# Nanobody mutations against a regulatory protein from Actinomycetota

Target sequence: MVEADVHKVRTFIRKEAVVRLPINTQNMQFIVATLPEAVIDFESKQPRIDSDGQPISAVGLIALGADGAEILSVKVAGQPKGLTQGSLVKVTGLLATTWQMGDRHGVSFRAEGIEPLNPPRTASAA

Starting nanobody (both chains numbered sequentially): QVQLVESGGGLVQPGGSLRLSCAASGSIGSINLRGWYRQAPGKQRELVAHIINNGLTIYADSVKGRFTISRDNAKNTVYLQMNSLKPEDTAVYYCNEFGIRFRGGSPGDADSTNSWGQGTQVTVSS

Predicted structure:
Amino acid sequence: MVEADVHKVRTFIRKEAVVRLPINTQNMQFIVATLPEAVIDFESKQPRIDSDGQPISAVGLIALGADGAEILSVKVAGQPKGLTQGSLVKVTGLLATTWQMGDRHGVSFRAEGIEPLNPPRTASAA
Amino acid sequence: QVQLVESGGGLVQPGGSLRLSCAASGSIGSINLRGWYRQAPGKQRELVAHIINNGLTIYADSVKGRFTISRDNAKNTVYLQMNSLKPEDTAVYYCNEFGIRFRGGSPGDADSTNSWGQGTQVTVSS
């Protein structure tokens, strides 16, 4: 819990003036680079839990777009199932969130869902 | 860095075929994607096709059913068979390889690279 000092709280709130940028994934493909891992809270050493009581997982994804590929660490509530390294996934609700803390800043990624893109429906004929 | 050598471009009539080759000097990491992007004059670069080291293929919708990507592991070479070529396929085709190398024991501790070829011209014209 943040200390009750009003000036300290207002400073943290200013530093948490976060820009949320929904990412259009229509022209992107996503490939599993690392399997889901529980996000561990640094202070408590316990798994981080979202407001609905679900553990948060981080998934390494290769985002393949118009200018090549990038690796992203994408957080998602729960633990996505059926992911294998090197497989395609559908990512829904991808959100980039900028953050600032003092003189440090960065971008974090979150998704509403990460699901396997289908097994083959006609693999028997090939 | 991976060195990429492309070949197989040229001039062809509509409905014709070409086969592009992309030979690599090596392969980086446990996950790598190799394939092609293309850029027509005055247009943005776009993804064409990629093959992942596990055999999975990715195609742009505009080329599905007409283009086939394949790999010869012994020659470390990726091929793009382009059939039923149309004037809108006219572009410089760039070979690309994206690789991920995991350092240390953490899945989130990954280095990535993009390597690009010099490009080969494909012209589809009467």

All structures and effects on binding are computed predictions that have not been tested experimentally.

## Ile100→Lys and Asn114→Arg

As a variant of the starting design, the Ile100→Lys, Asn114→Arg mutant is a far weaker predicted binder. In the original CDR3, Ile100 rests against target Ile62 and Ile71, and Asn114 hydrogen-bonds to the backbone of target Ala69. The mutant cannot be placed reliably, but a charge beside those isoleucines is plausibly costly. The starting design remains the current lead.

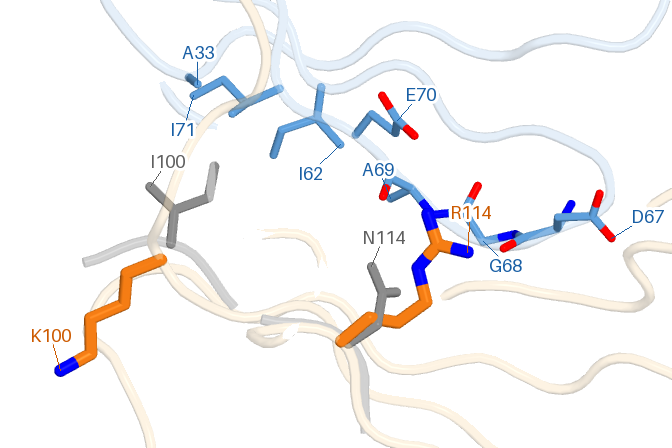
Ile100→Lys and Asn114→Arg overlaid on the earlier pose near target Ile62, Ala69 and Ile71, with old side chains gray, new ones orange and target residues blue. In every panel, a dashed line is a polar contact in that particular model; some don't hold up in repeat predictions, and the text doesn't count them.

## Leu33→Met, Asn54→Gln and Ile100→Gly

Relative to the current lead, Leu33→Met, Asn54→Gln and Ile100→Gly greatly weaken the modeled association. Leu33 in CDR1 normally touches target Ile31, while Asn54 in CDR2 hydrogen-bonds to the backbone of target Gly86. No dependable pose emerges. Glycine removes the hydrophobic side chain at position 100, a likely cost that cannot be separated from the other mutations.

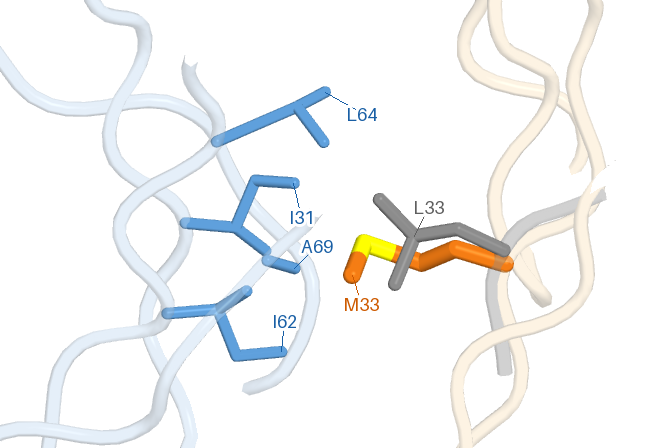
Leu33→Met overlaid on the earlier pose near target Ile31, Ile62 and Leu64.

## Ser30→Asp and Ile52→Leu

With Ser30→Asp and Ile52→Leu in place, the nanobody is predicted to outbind the current lead. Position 30 in CDR1 goes from grazing target Gln85 to making no lasting contact. Position 52 in CDR2 shifts from target Ile31 to Gly86, and binder Leu56 picks up Ile31. Binder Pro107 gains target Gly60 and Ser73, while binder Ile31 loses Gln85. Leucine's branching may improve the fit of CDR2, although neither mutation is tested alone. Both are carried forward.

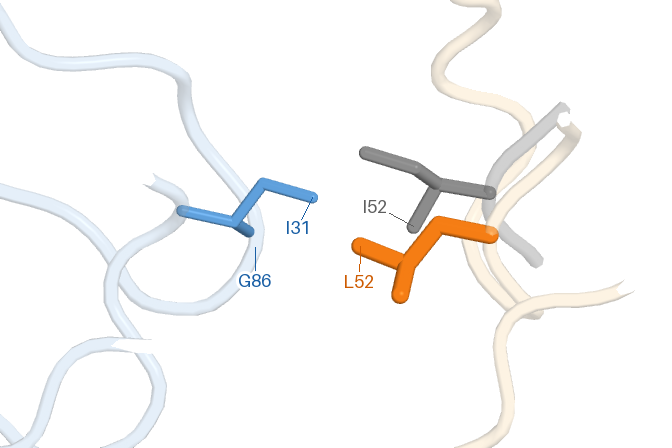
Ile52→Leu beside target Ile31 and Gly86.

## Leu52→Ile and Asn114→Asp

The computed consequence of Leu52→Ile and Asn114→Asp is weakened binding. Position 52 returns from target Gly86 to Ile31, which binder Leu56 no longer touches. Aspartate cannot donate a side-chain hydrogen bond, and position 114 loses target Ala69. In the framework, Tyr37 loses its hydrogen bond to target Gly68, and Trp116 its contact with target Asp67. Either mutation could be responsible, and neither is kept.

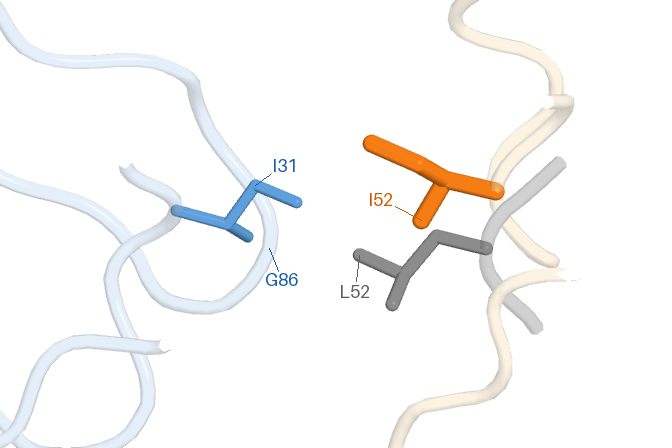
Leu52→Ile beside target Ile31 and Gly86.

## Leu52→Ala and Ile58→Val

If Leu52→Ala and Ile58→Val are introduced, the current lead is expected to remain the better binder. Ala52 makes no persistent contact, apparently being too short to reach target Gly86. Val58, also in CDR2, retains target Gln29 and Leu88 but exchanges Ile31 for Leu64. Shrinking both side chains probably leaves this largely hydrophobic surface less well covered.

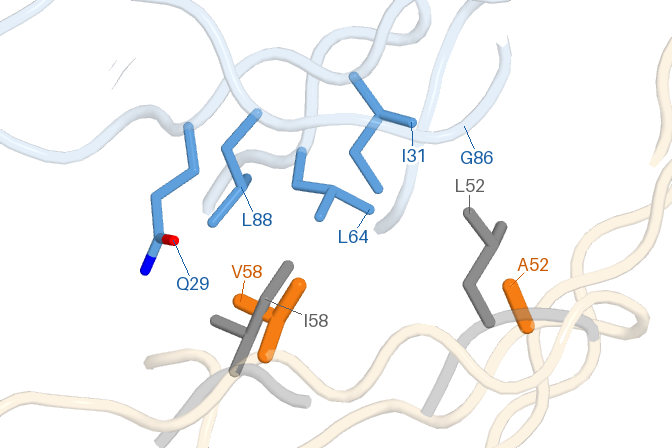
Leu52→Ala and Ile58→Val among target Gln29, Ile31, Leu64, Gly86 and Leu88.

## Leu52→Phe and Phe98→Ser

For the Leu52→Phe, Phe98→Ser mutant, we expect weaker binding than the current lead's. Phe98 in CDR3 spans target Ile62, Ala69, Glu70 and Ile71, whereas serine reaches only Ala69, adding a hydrogen bond to its backbone. Phe52 meets target Ile31 instead of Gly86, and the hydrogen bonds from binder Tyr37 to Gly68 and binder Asn54 to Gly86 disappear. The new polar contact seems insufficient compensation.

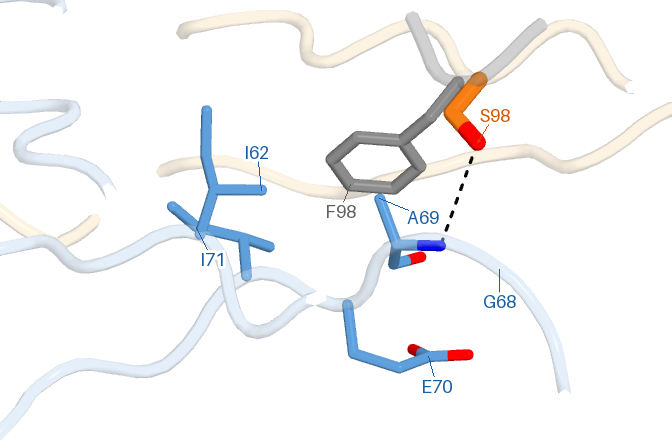
Phe98→Ser beside target Ile62, Ala69, Glu70 and Ile71.

## Leu52→Asp, Phe102→Leu and Asn114→Gly

The mutant carrying Leu52→Asp, Phe102→Leu and Asn114→Gly is a much weaker predicted binder than the current lead. The replaced residues contact target Gly86, Ala33 with Thr34, and Ala69, respectively. Without a trustworthy pose the cause is uncertain, though a carboxylate near target Ile31 and the loss of an aromatic ring from CDR3 could both contribute.

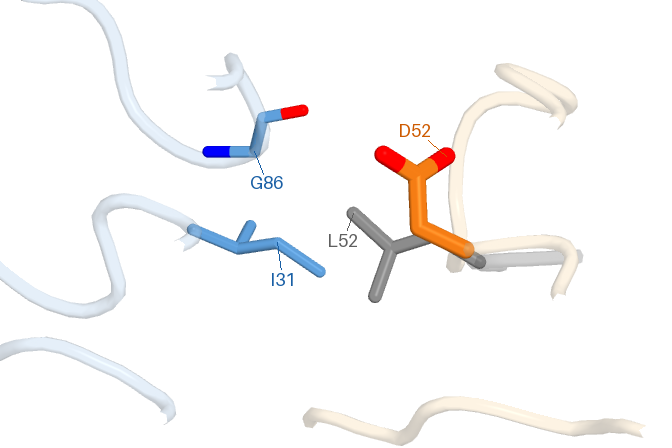
Leu52→Asp overlaid on the earlier pose near target Ile31 and Gly86.

## Ile31→Leu and Pro107→Val

Relative to the current lead, Ile31→Leu and Pro107→Val strengthen the predicted association. In CDR1, Leu31 keeps target Ala33 and adds Gln85. In CDR3, Val107 retains target Ile71 and Ser73 while trading Gly60 for Leu72. Both remain nonpolar, so the gain probably reflects a better fit, perhaps helped by releasing proline's backbone constraint. The pair joins the current lead, its individual contributions unresolved.

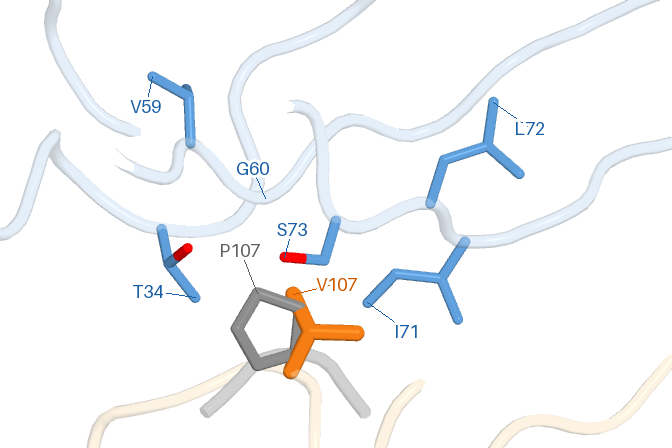
Pro107→Val beside target Gly60, Ile71, Leu72 and Ser73.

## Ala110→Val and Asn114→His

With Ala110→Val and Asn114→His in CDR3, the modeled nanobody appears to bind about as well as the current lead. Val110 settles against target Ile71, which alanine only brushes, and binder Phe102 gains target Gln85. Histidine, a donor like asparagine, preserves the hydrogen bond to target Ala69. The added contacts bring no evident benefit, and the mutations are not retained.

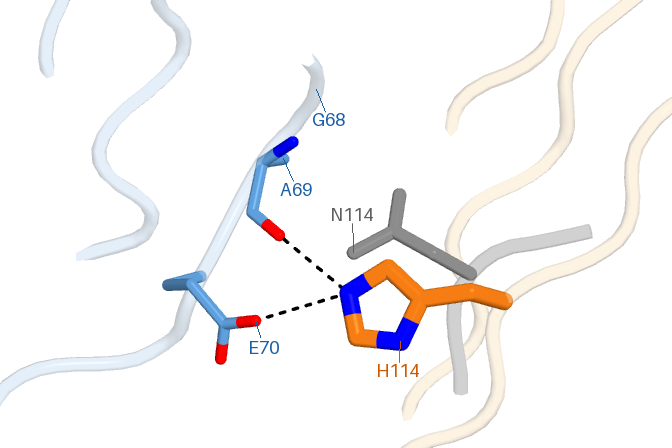
Asn114→His beside target Gly68, Ala69 and Glu70.

## Ile58→Met and Phe98→Asn

The predicted consequence of Ile58→Met and Phe98→Asn is greatly weakened binding. Met58 keeps target Gln29 but exchanges Ile31 for Leu88. Asn98 touches only target Ala69, giving up Ile62, Glu70 and Ile71, and binder Asn114 loses its hydrogen bond. As with serine, a smaller polar residue at position 98 seems a poor substitute for the ring, though Met58 may share responsibility.

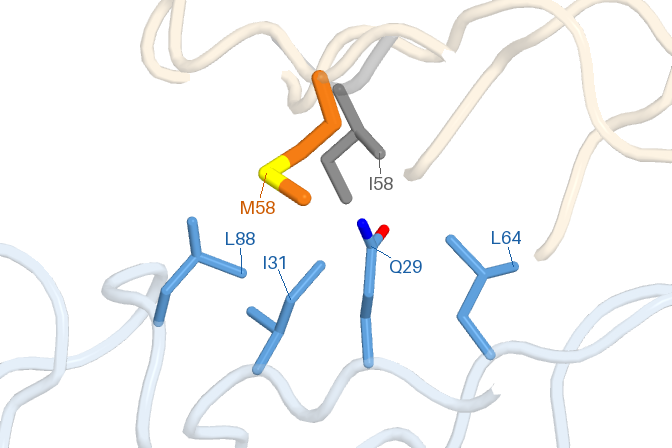
Ile58→Met among target Gln29, Ile31, Leu64 and Leu88.

## Asn32→Ser, Asn54→Leu and Ser112→Thr

If Asn32→Ser, Asn54→Leu and Ser112→Thr are introduced, the mutant is expected to outperform the current lead as a binder. Position 32 in CDR1 has no steady contact in either form, and position 112 in CDR3 still only skims target Ile71. Leu54 replaces the hydrogen bond to target Gly86 with packing against Gln85, while binder Leu56 gains target Pro120. Broader nonpolar contact along these target loops may explain the gain, which comes despite losing the bond from binder Asn114 to Ala69. All three mutations are carried forward, with none isolated as the cause.

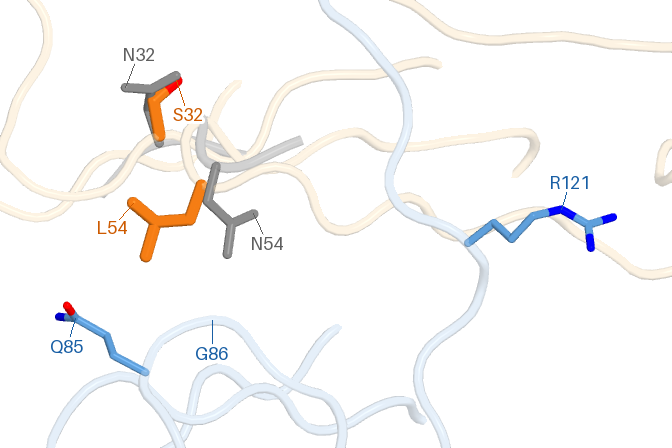
Asn54→Leu and Asn32→Ser, with target Gln85, Gly86 and Arg121.

## Leu31→Ser and Leu56→Ile

For the Leu31→Ser, Leu56→Ile mutant, we expect binding far weaker than the current lead's. Ser31 loses target Ala33 and Gln85. Ile56 in CDR2 gives up target Ile31, Leu88 and Pro120, merely grazing Gly86. The pose shifts, and binder Leu33 loses target Ile31 and Leu64, suggesting that one or both replaced leucines help seat the nanobody.

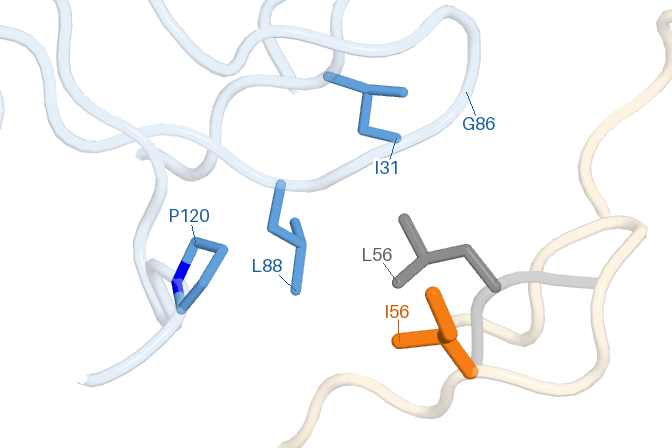
Leu56→Ile among target Ile31, Gly86, Leu88 and Pro120.

## Leu31→Met and Ile100→Glu

As a variant of the current lead, the Leu31→Met, Ile100→Glu mutant is a far poorer predicted binder. Its placement is too uncertain to assign contacts. Glutamate would bring a charge to target Ile62 and Ile71, near the acidic Glu70, and flexible methionine may fit target Ala33 and Gln85 less well than leucine.

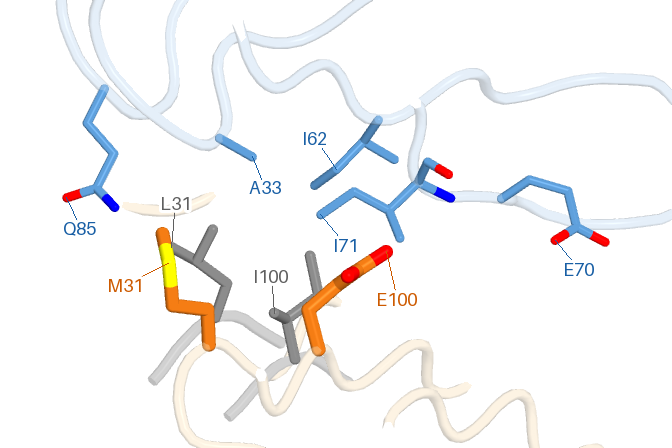
Leu31→Met and Ile100→Glu overlaid on the earlier pose near target Ala33, Ile62, Ile71 and Gln85.

## Leu31→Phe and Leu33→Met

Relative to the current lead, Leu31→Phe and Leu33→Met sharply weaken the computed association. Phe31 keeps target Gln85 but leaves Ala33 for Ile62 and Gly86, while Met33 keeps target Leu64 and loses Ile31. Binder His50, Leu56 and Ile58 lose target Leu64, Pro120 and Gln29, respectively. Reshaping CDR1 apparently disturbs CDR2, even though both replacements are hydrophobic.

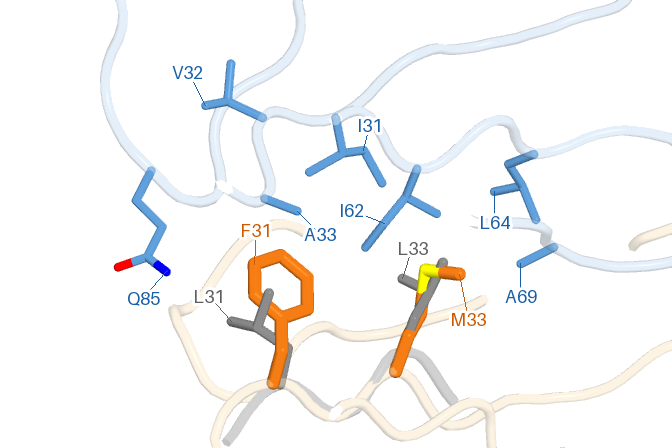
Leu31→Phe and Leu33→Met near target Ile31, Ala33, Ile62, Leu64 and Gln85.

## Leu31→Gln and Ile100→Leu

With Leu31→Gln and Ile100→Leu in place, the nanobody is predicted to bind much less well than the current lead. Polar Gln31 holds neither target Ala33 nor Gln85, and Leu100 keeps target Ile71 but loses Ile62. The pose moves, breaking the hydrogen bonds from binder Tyr37 to target Gly65 and Gly68. Both sites may require a particular nonpolar shape.

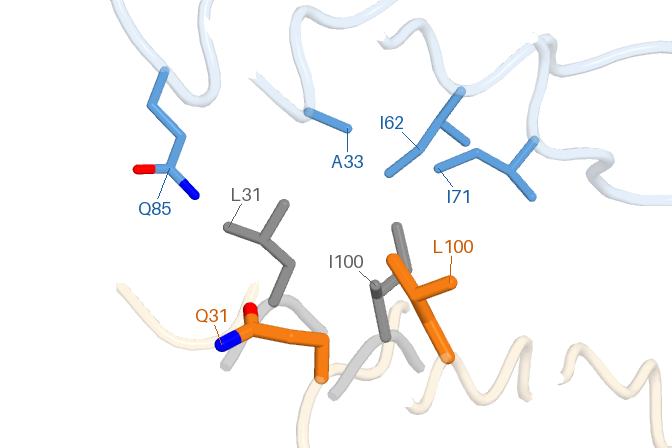
Leu31→Gln and Ile100→Leu near target Ala33, Ile62, Ile71 and Gln85.

## Final design and target preferences

The best design combines Ser30→Asp, Ile31→Leu, Asn32→Ser, Ile52→Leu, Asn54→Leu, Pro107→Val and Ser112→Thr. It has a confidently modeled interface and is predicted to bind far better than the starting nanobody.

Final sequence: QVQLVESGGGLVQPGGSLRLSCAASGSIGDLSLRGWYRQAPGKQRELVAHILNLGLTIYADSVKGRFTISRDNAKNTVYLQMNSLKPEDTAVYYCNEFGIRFRGGSVGDADTTNSWGQGTQVTVSS

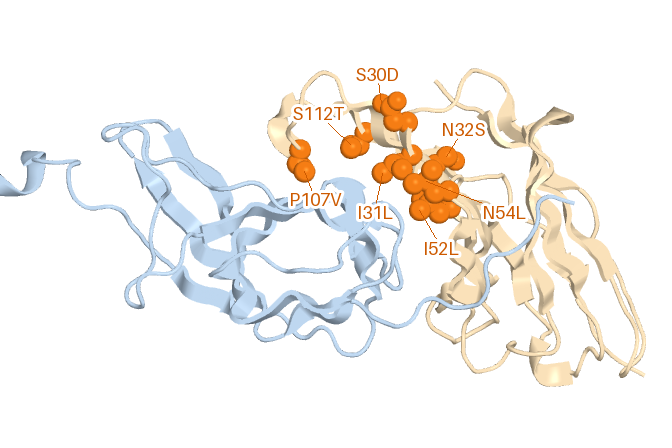
The final complex, with the target pale blue, the binder pale orange and side chains that differ from the start shown as orange spheres.

The predictions favor closely fitted hydrophobic side chains. In CDR3, Phe98 and Ile100 cover target Ile62 and Ile71, Phe102 covers Ala33 and Thr34, and Val107 meets Ile71 and Ser73. In CDR1, Leu31 suits target Ala33 and Gln85, and Leu33 suits target Ile31 and Leu64. In CDR2, Leu52 and Leu54 lie against target Gly86 and Gln85, while Leu56 and Ile58 surround target Ile31.

The framework supplies polar contacts: Tyr37 hydrogen-bonds to the backbone of target Gly65 and Gly68, and Arg45 forms a salt bridge with target Asp67. Neither is mutated here. The hydrogen bonds from binder positions 54 and 114 appear dispensable.

The models disfavor charge at binder positions 52 and 100, small polar residues at 98, and polar or bulky aromatic residues at 31. Even hydrophobic replacements for the favored residues often accompany predicted losses. Because every mutant combines mutations, these preferences remain inferences.